Designing a minibinder against a DUF86 domain-containing protein from Microbacteriaceae

Target sequence: MRRTDRECLQDALDHLTVLQAHLAESDRDDQMVMDAAALRLSAAIDSVALVSEETRKGAIDGSSWRLIKSMRNRIVHAYGFMDPAVLRATFDDDIGGFERDVRRLLETLRIG

Starting binder: QREALREILDLLRRLAAGDIDSDETLRDVLAAIEAVAEEEDEDDEEDDDLWFQIYIELRKYRRRRRRRRRQ

Computed backbone of the complex, before any changes:
């Protein structure tokens, strides 16, 4: 059974929820916590990547998408060279907006 | 367009360093970023290192701008 755009967006939200729980419940200087959160971020972005471009553009502009995709690629391909301060700043500044965009998009699909 | 991305990155670095402080320049840079993103094939991972550097510099500039406004 193929995953629908709605299912992919729900998968992304589920990953982001676990990510937020890790950050809320644990010491952000803990490497294990940061590694788990980074994995969840990359999984959330990959889930959104499975969504059709037309649907994704409903809430996420092209430049924002390209920029966050570059973070996912750094996590997947070169995590050992990632500056931890950049990752923490992403969690502090950008995750909330990304989650809101994904949630808004999912609600649009529930109506349609 | 690797040349366009390098030009964007150079301008962002100058903005973040304070060498240029122009709302017009920022607006032009953001428009250029959107134009390049719209032209790229969605499956194309070419130039990811440049895109990641653009992400870093844009975030630095936005944080620095917020601090400056509060002082």

All structures and outcomes here are a model's predictions, plausible but untested by experiment.

Variant 1. With the starting binder as the baseline, what does E45->M in helix 3 do? Result: The modelled interface is essentially unchanged. Glutamate only grazes target R66 and N73, and methionine rests against N73 to no evident benefit. The baseline keeps E45.

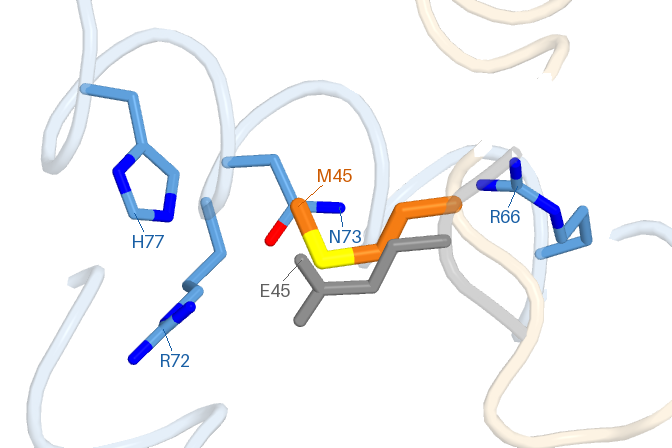
E45->M near target R66, R72, N73 and H77, with the old side chain gray, the new one orange and target residues blue. These views use one predicted model apiece and draw its polar contacts as dashes; the text follows the consensus of the predictions, so the two can differ.

Variant 2. What follows from R59->Q in helix 3? Result: The modelled interface improves greatly. Arginine simply lies against target A89. Glutamine keeps that contact and adds hydrogen bonds to target T90 and the V86 backbone, so its shorter, neutral amide probably fits these partners better. This becomes the baseline.

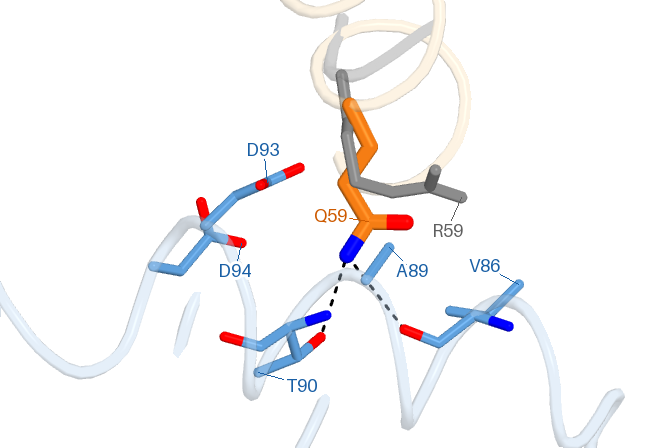
R59->Q with target V86, A89, T90, D93 and D94.

Variant 3. Does R69->A in helix 3 matter? Result: By the model, binding is about as likely as before. Neither side chain makes lasting contact with the target, and the baseline stands.

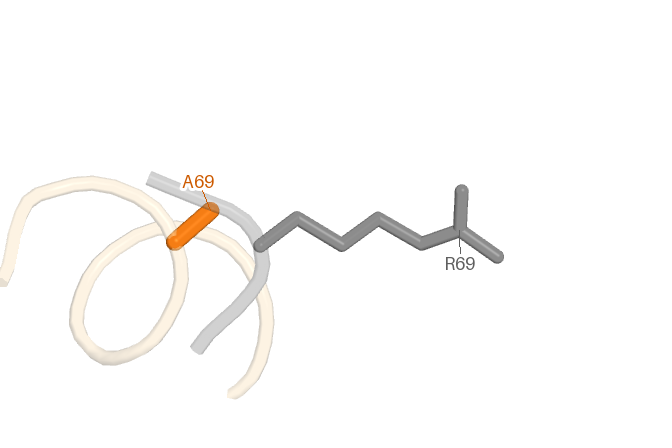
R69->A, with no target residue near enough to draw.

Variant 4. How does I33->F/D44->E/F52->P fare? Result: Binding is far less likely, by the model, which cannot place the binder reliably. In the baseline, I33 and D44 only brush the target, while F52 lies against target S70, M71 and R74. Proline removes that ring and may distort helix 3, though the three mutations cannot be judged separately. None is kept.

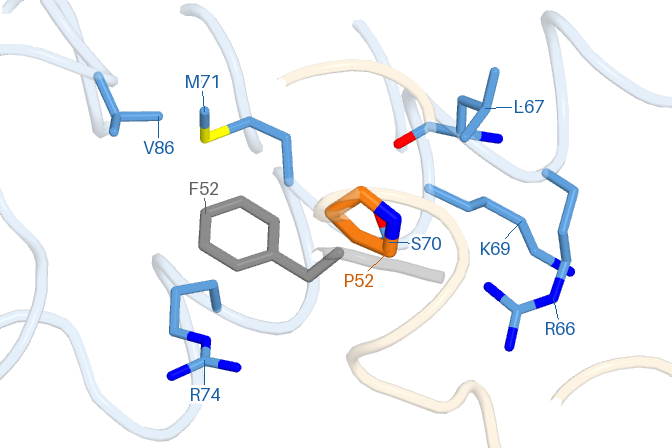
F52->P, laid onto the earlier design's pose, with target R66, L67, K69, S70, M71, R74 and V86.

Variant 5. What about D47->E/F52->D/R66->K, all in helix 3? Result: The modelled interface deteriorates sharply, leaving no trustworthy bound arrangement. Binder D47 has little contact to lose, while binder R66 forms a salt bridge with target D93 in the baseline. Both substitutions preserve charge, so the likelier culprit is aspartate replacing the F52 ring beside target M71. The set is dropped.

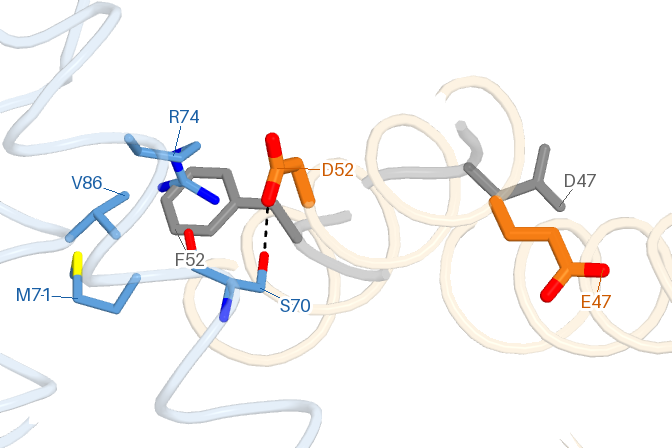
F52->D and D47->E with target S70, M71, R74 and V86.

Variant 6. What happens with Y55->S in helix 3? Result: The modelled interface holds about level. Tyrosine contacts target L67, M71 and D94 and hydrogen-bonds to T90 and D94, whereas serine hardly reaches the target. Binder Q59 and R62 now engage target D94, and binder F52 reaches target M82, which may compensate. Y55 stays.

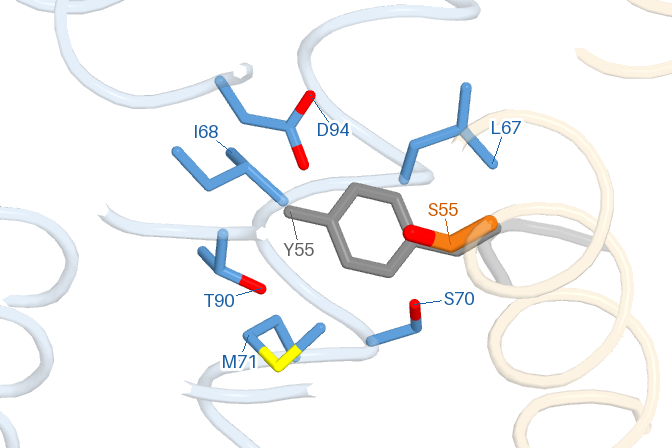
Y55->S with target L67, I68, S70, M71, T90 and D94.

Variant 7. What is the effect of W51->Q in helix 3? Result: The model makes this variant much less likely to bind. Tryptophan covers target R66 and L67, but glutamine only skims R66 and S70. Helix 2 also changes contacts, with binder E34 losing its hydrogen bonds to target S63. The broad ring probably helps seat both helices, and the baseline retains it.

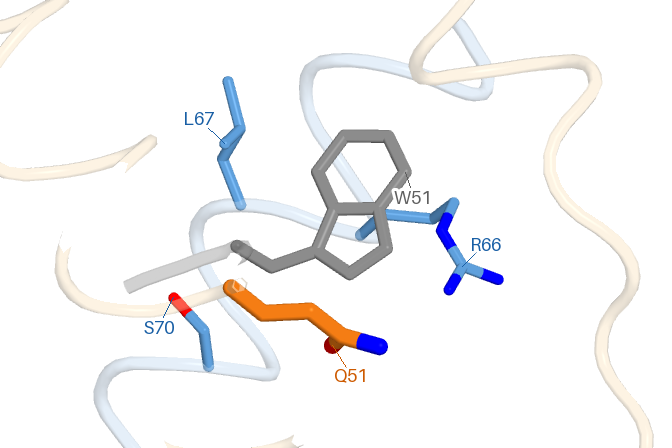
W51->Q with target R66, L67 and S70.

Variant 8. Where does E40->K/F52->M/R63->Q lead? Result: The modelled interface deteriorates. Reversing the charge at loop position 40 removes a salt bridge to target R66, and glutamine at 63 gives up those to target D92 and D93. Methionine keeps the contacts of F52. The lost charge pairs may be responsible, but no mutation is isolated and none is adopted.

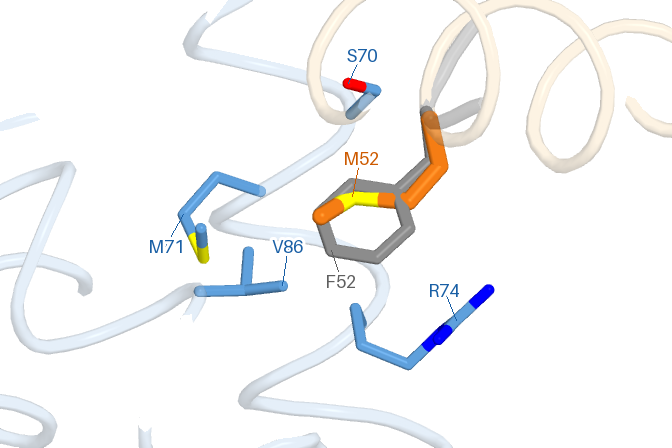
F52->M with target S70, M71, R74 and V86.

Variant 9. Does D48->N in helix 3 make a difference? Result: Predicted binding barely moves. The salt bridge to target R66 becomes a hydrogen bond, and asparagine still touches target N73, though without hydrogen-bonding to it. The charge appears dispensable here. The baseline is unchanged.

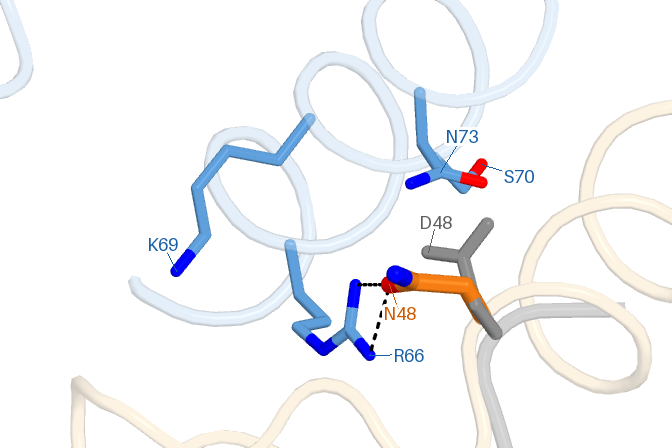
D48->N with target R66, K69, S70 and N73.

Variant 10. What comes of I33->M/I56->V/Y61->D? Result: By the model, the variant is more likely to bind. In helix 2, isoleucine at 33 just brushes target S63, while the longer methionine settles against S63 and L67. In helix 3, valine preserves contact with target V86, and position 61 stays clear of the target. Binder W51, F52 and Q59 gain contacts, although D48 and R63 each lose a salt bridge. Closer packing may explain the gain, but credit belongs to the set, which enters the baseline together.

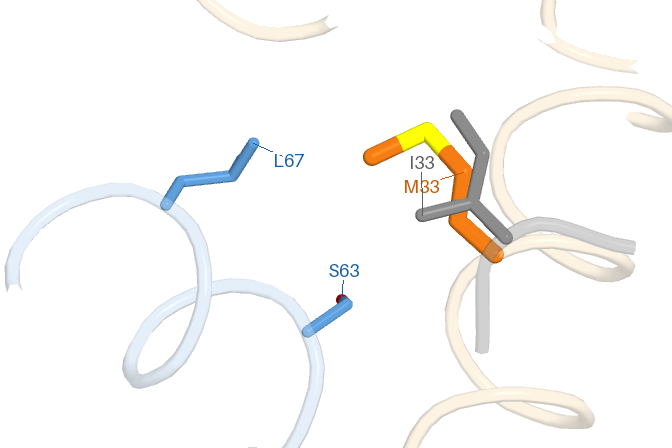
I33->M with target S63 and L67.

Variant 11. How does the model respond to A37->K/E38->D/Q59->E? Result: Its interface deteriorates severely. In helix 2, lysine at 37 loses contact with target S63, and the shorter aspartate at 38 loses the salt bridge to target K57. Glutamate at 59 forfeits both of glutamine's hydrogen bonds and brings a negative charge near target D93 and D94. Repulsion plausibly adds to the other losses. All three are discarded.

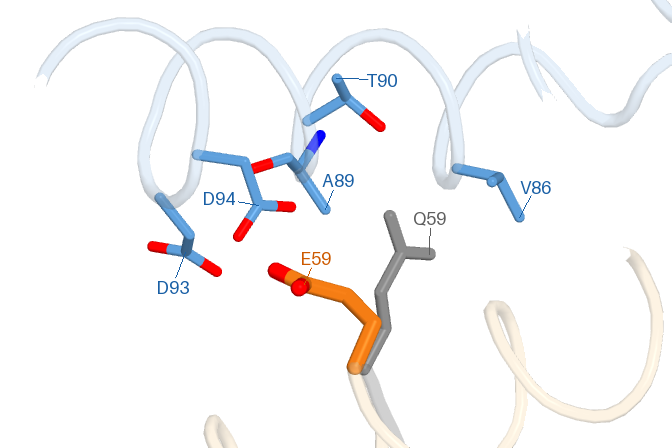
Q59->E with target V86, A89, T90, D93 and D94.

Variant 12. What does M33->I/E38->F/F52->Y produce? Result: A variant less likely to bind, by the model. Isoleucine at 33 no longer reaches target L67, phenylalanine at 38 cannot pair with target K57, and tyrosine at 52 keeps most of the ring's contacts but loses target M82. Any of these could contribute. The baseline stands.

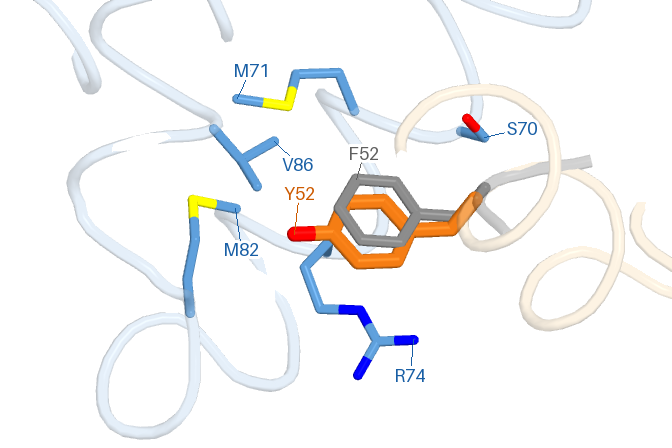
F52->Y with target S70, M71, R74, M82 and V86.

Variant 13. What does Y55->L do? Result: The modelled interface is neither better nor worse to any real degree. Leucine retains contact with target M71 but loses the hydrogen bonds to T90 and D94. Binder I54 now meets target L67 and binder Q59 bonds to target D94, so neighbours again seem to fill in. Tyrosine remains.

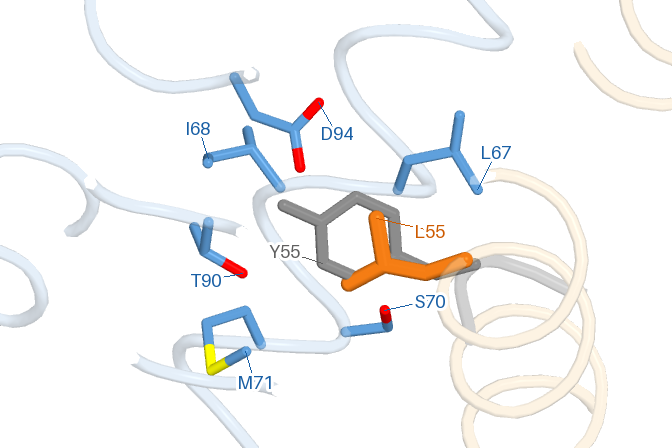
Y55->L with target L67, I68, S70, M71, T90 and D94.

Variant 14. What happens with D48->A? Result: The predicted chance of binding stays about the same. Aspartate touches target S70 and hydrogen-bonds to N73, while alanine scarcely meets either. Together with D48->N, this suggests that those contacts contribute little. D48 is retained.

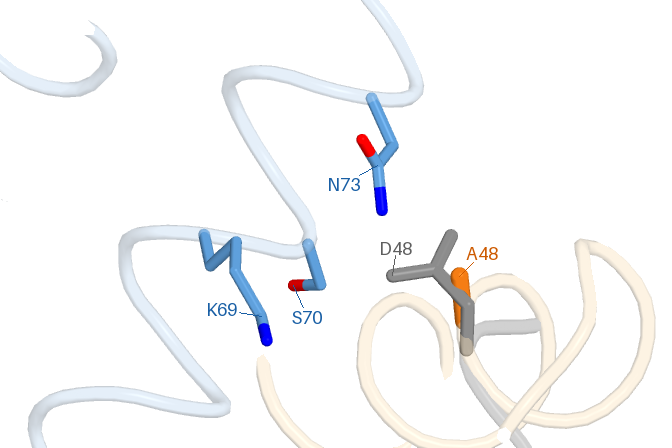
D48->A with target K69, S70 and N73.

Variant 15. How does E34->Q/D49->E/D61->Y compare? Result: The modelled interface is much as before. Glutamine at 34 in helix 2 removes a negative charge near target D61 and still hydrogen-bonds to S63, though not to the G62 backbone. Glutamate at 49 preserves the salt bridge to target R74, and binder position 61 remains out of contact. The baseline does not change.

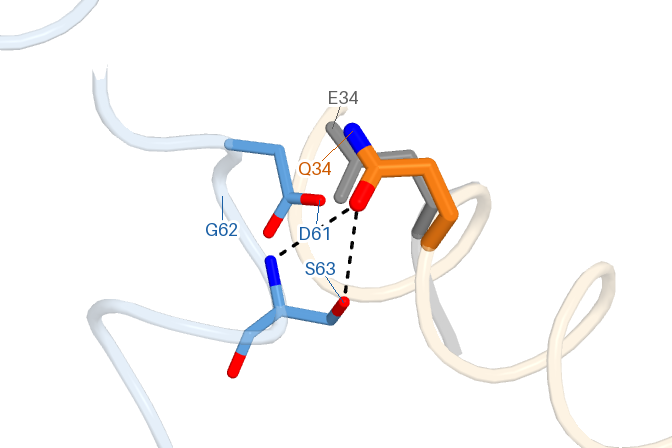
E34->Q with target D61, G62 and S63.

Variant 16. What follows from D43->P in the loop before helix 3? Result: The modelled interface improves. Aspartate has no persistent partner on the target, whereas proline rests against target R66. Its ring may both supply packing surface and steady the loop. This is the new baseline.

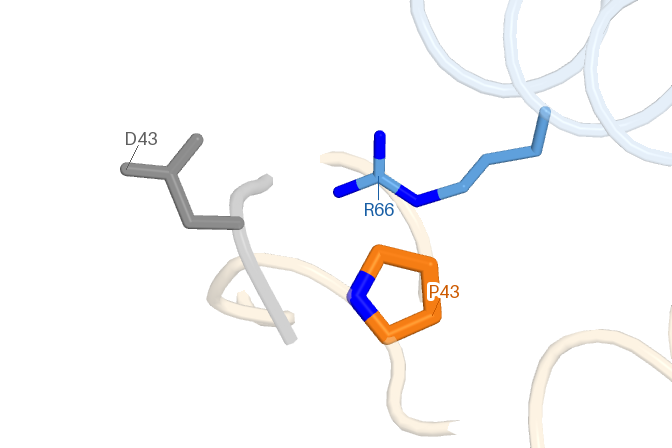
D43->P beside target R66, with the old binder laid onto the new pose.

Variant 17. What is the effect of D19->E/Y55->L/K60->E? Result: By the model, binding is about equally likely. Positions 19, in a loop, and 60, in helix 3, stay clear of the target. Leucine at 55 contacts target L67 and M71 without tyrosine's hydrogen bonds, and binder I54 again reaches L67. None is carried forward.

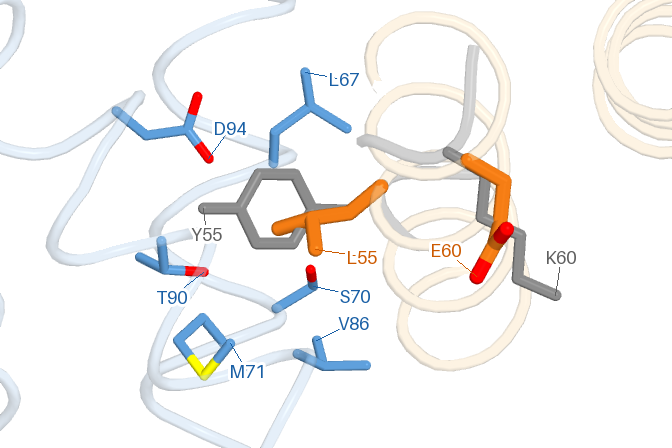
Y55->L and K60->E with target L67, S70, M71, V86, T90 and D94.

The best design overall is variant 16, which carries I33->M/D43->P/I56->V/R59->Q/Y61->D. The model is confident of its interface and finds it far more likely to bind than the starting binder.

Final binder: QREALREILDLLRRLAAGDIDSDETLRDVLAAMEAVAEEEDEPDEEDDDLWFQIYVELQKDRRRRRRRRRQ

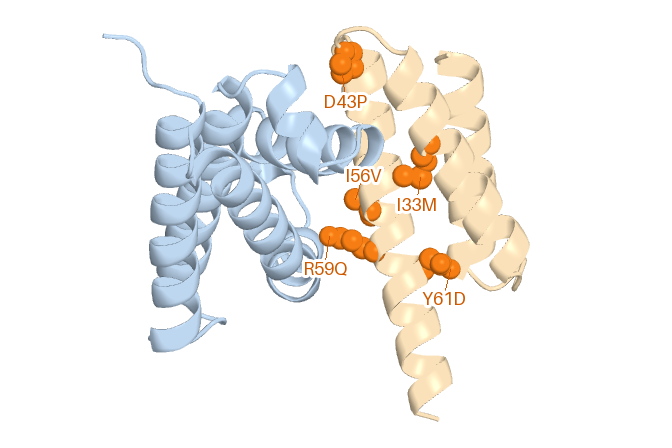
The final complex, with the target pale blue, the binder pale orange and side chains that differ from the start as orange spheres.

The predictions favor a binder whose helix 3 lays large nonpolar side chains along the target helix from S63 to R74. Tryptophan at 51, over target R66 and L67, has the clearest support. Phenylalanine at 52, against target M71 and M82, also looks important, although it is only ever replaced alongside other mutations. Position 59 favors neutral glutamine, which hydrogen-bonds to target T90 and the V86 backbone.

Around this core, the predictions favor proline at 43 against target R66 and, more tentatively, methionine at 33 against target S63 and L67. The final model also pairs binder E40 and D49 with target R66 and R74, and binder R62 and R66 with target D94 and D93, though none of these pairs is tested alone. Binder positions 45, 48, 55 and 69 tolerate the substitutions tried, despite the many contacts of Y55.

The model argues against glutamine at 51 and a return to arginine at 59. On the weaker evidence of combined mutations, it also disfavors proline or aspartate at 52, lysine at 40 beside target R66, and a negative charge at 59 beside target D93 and D94.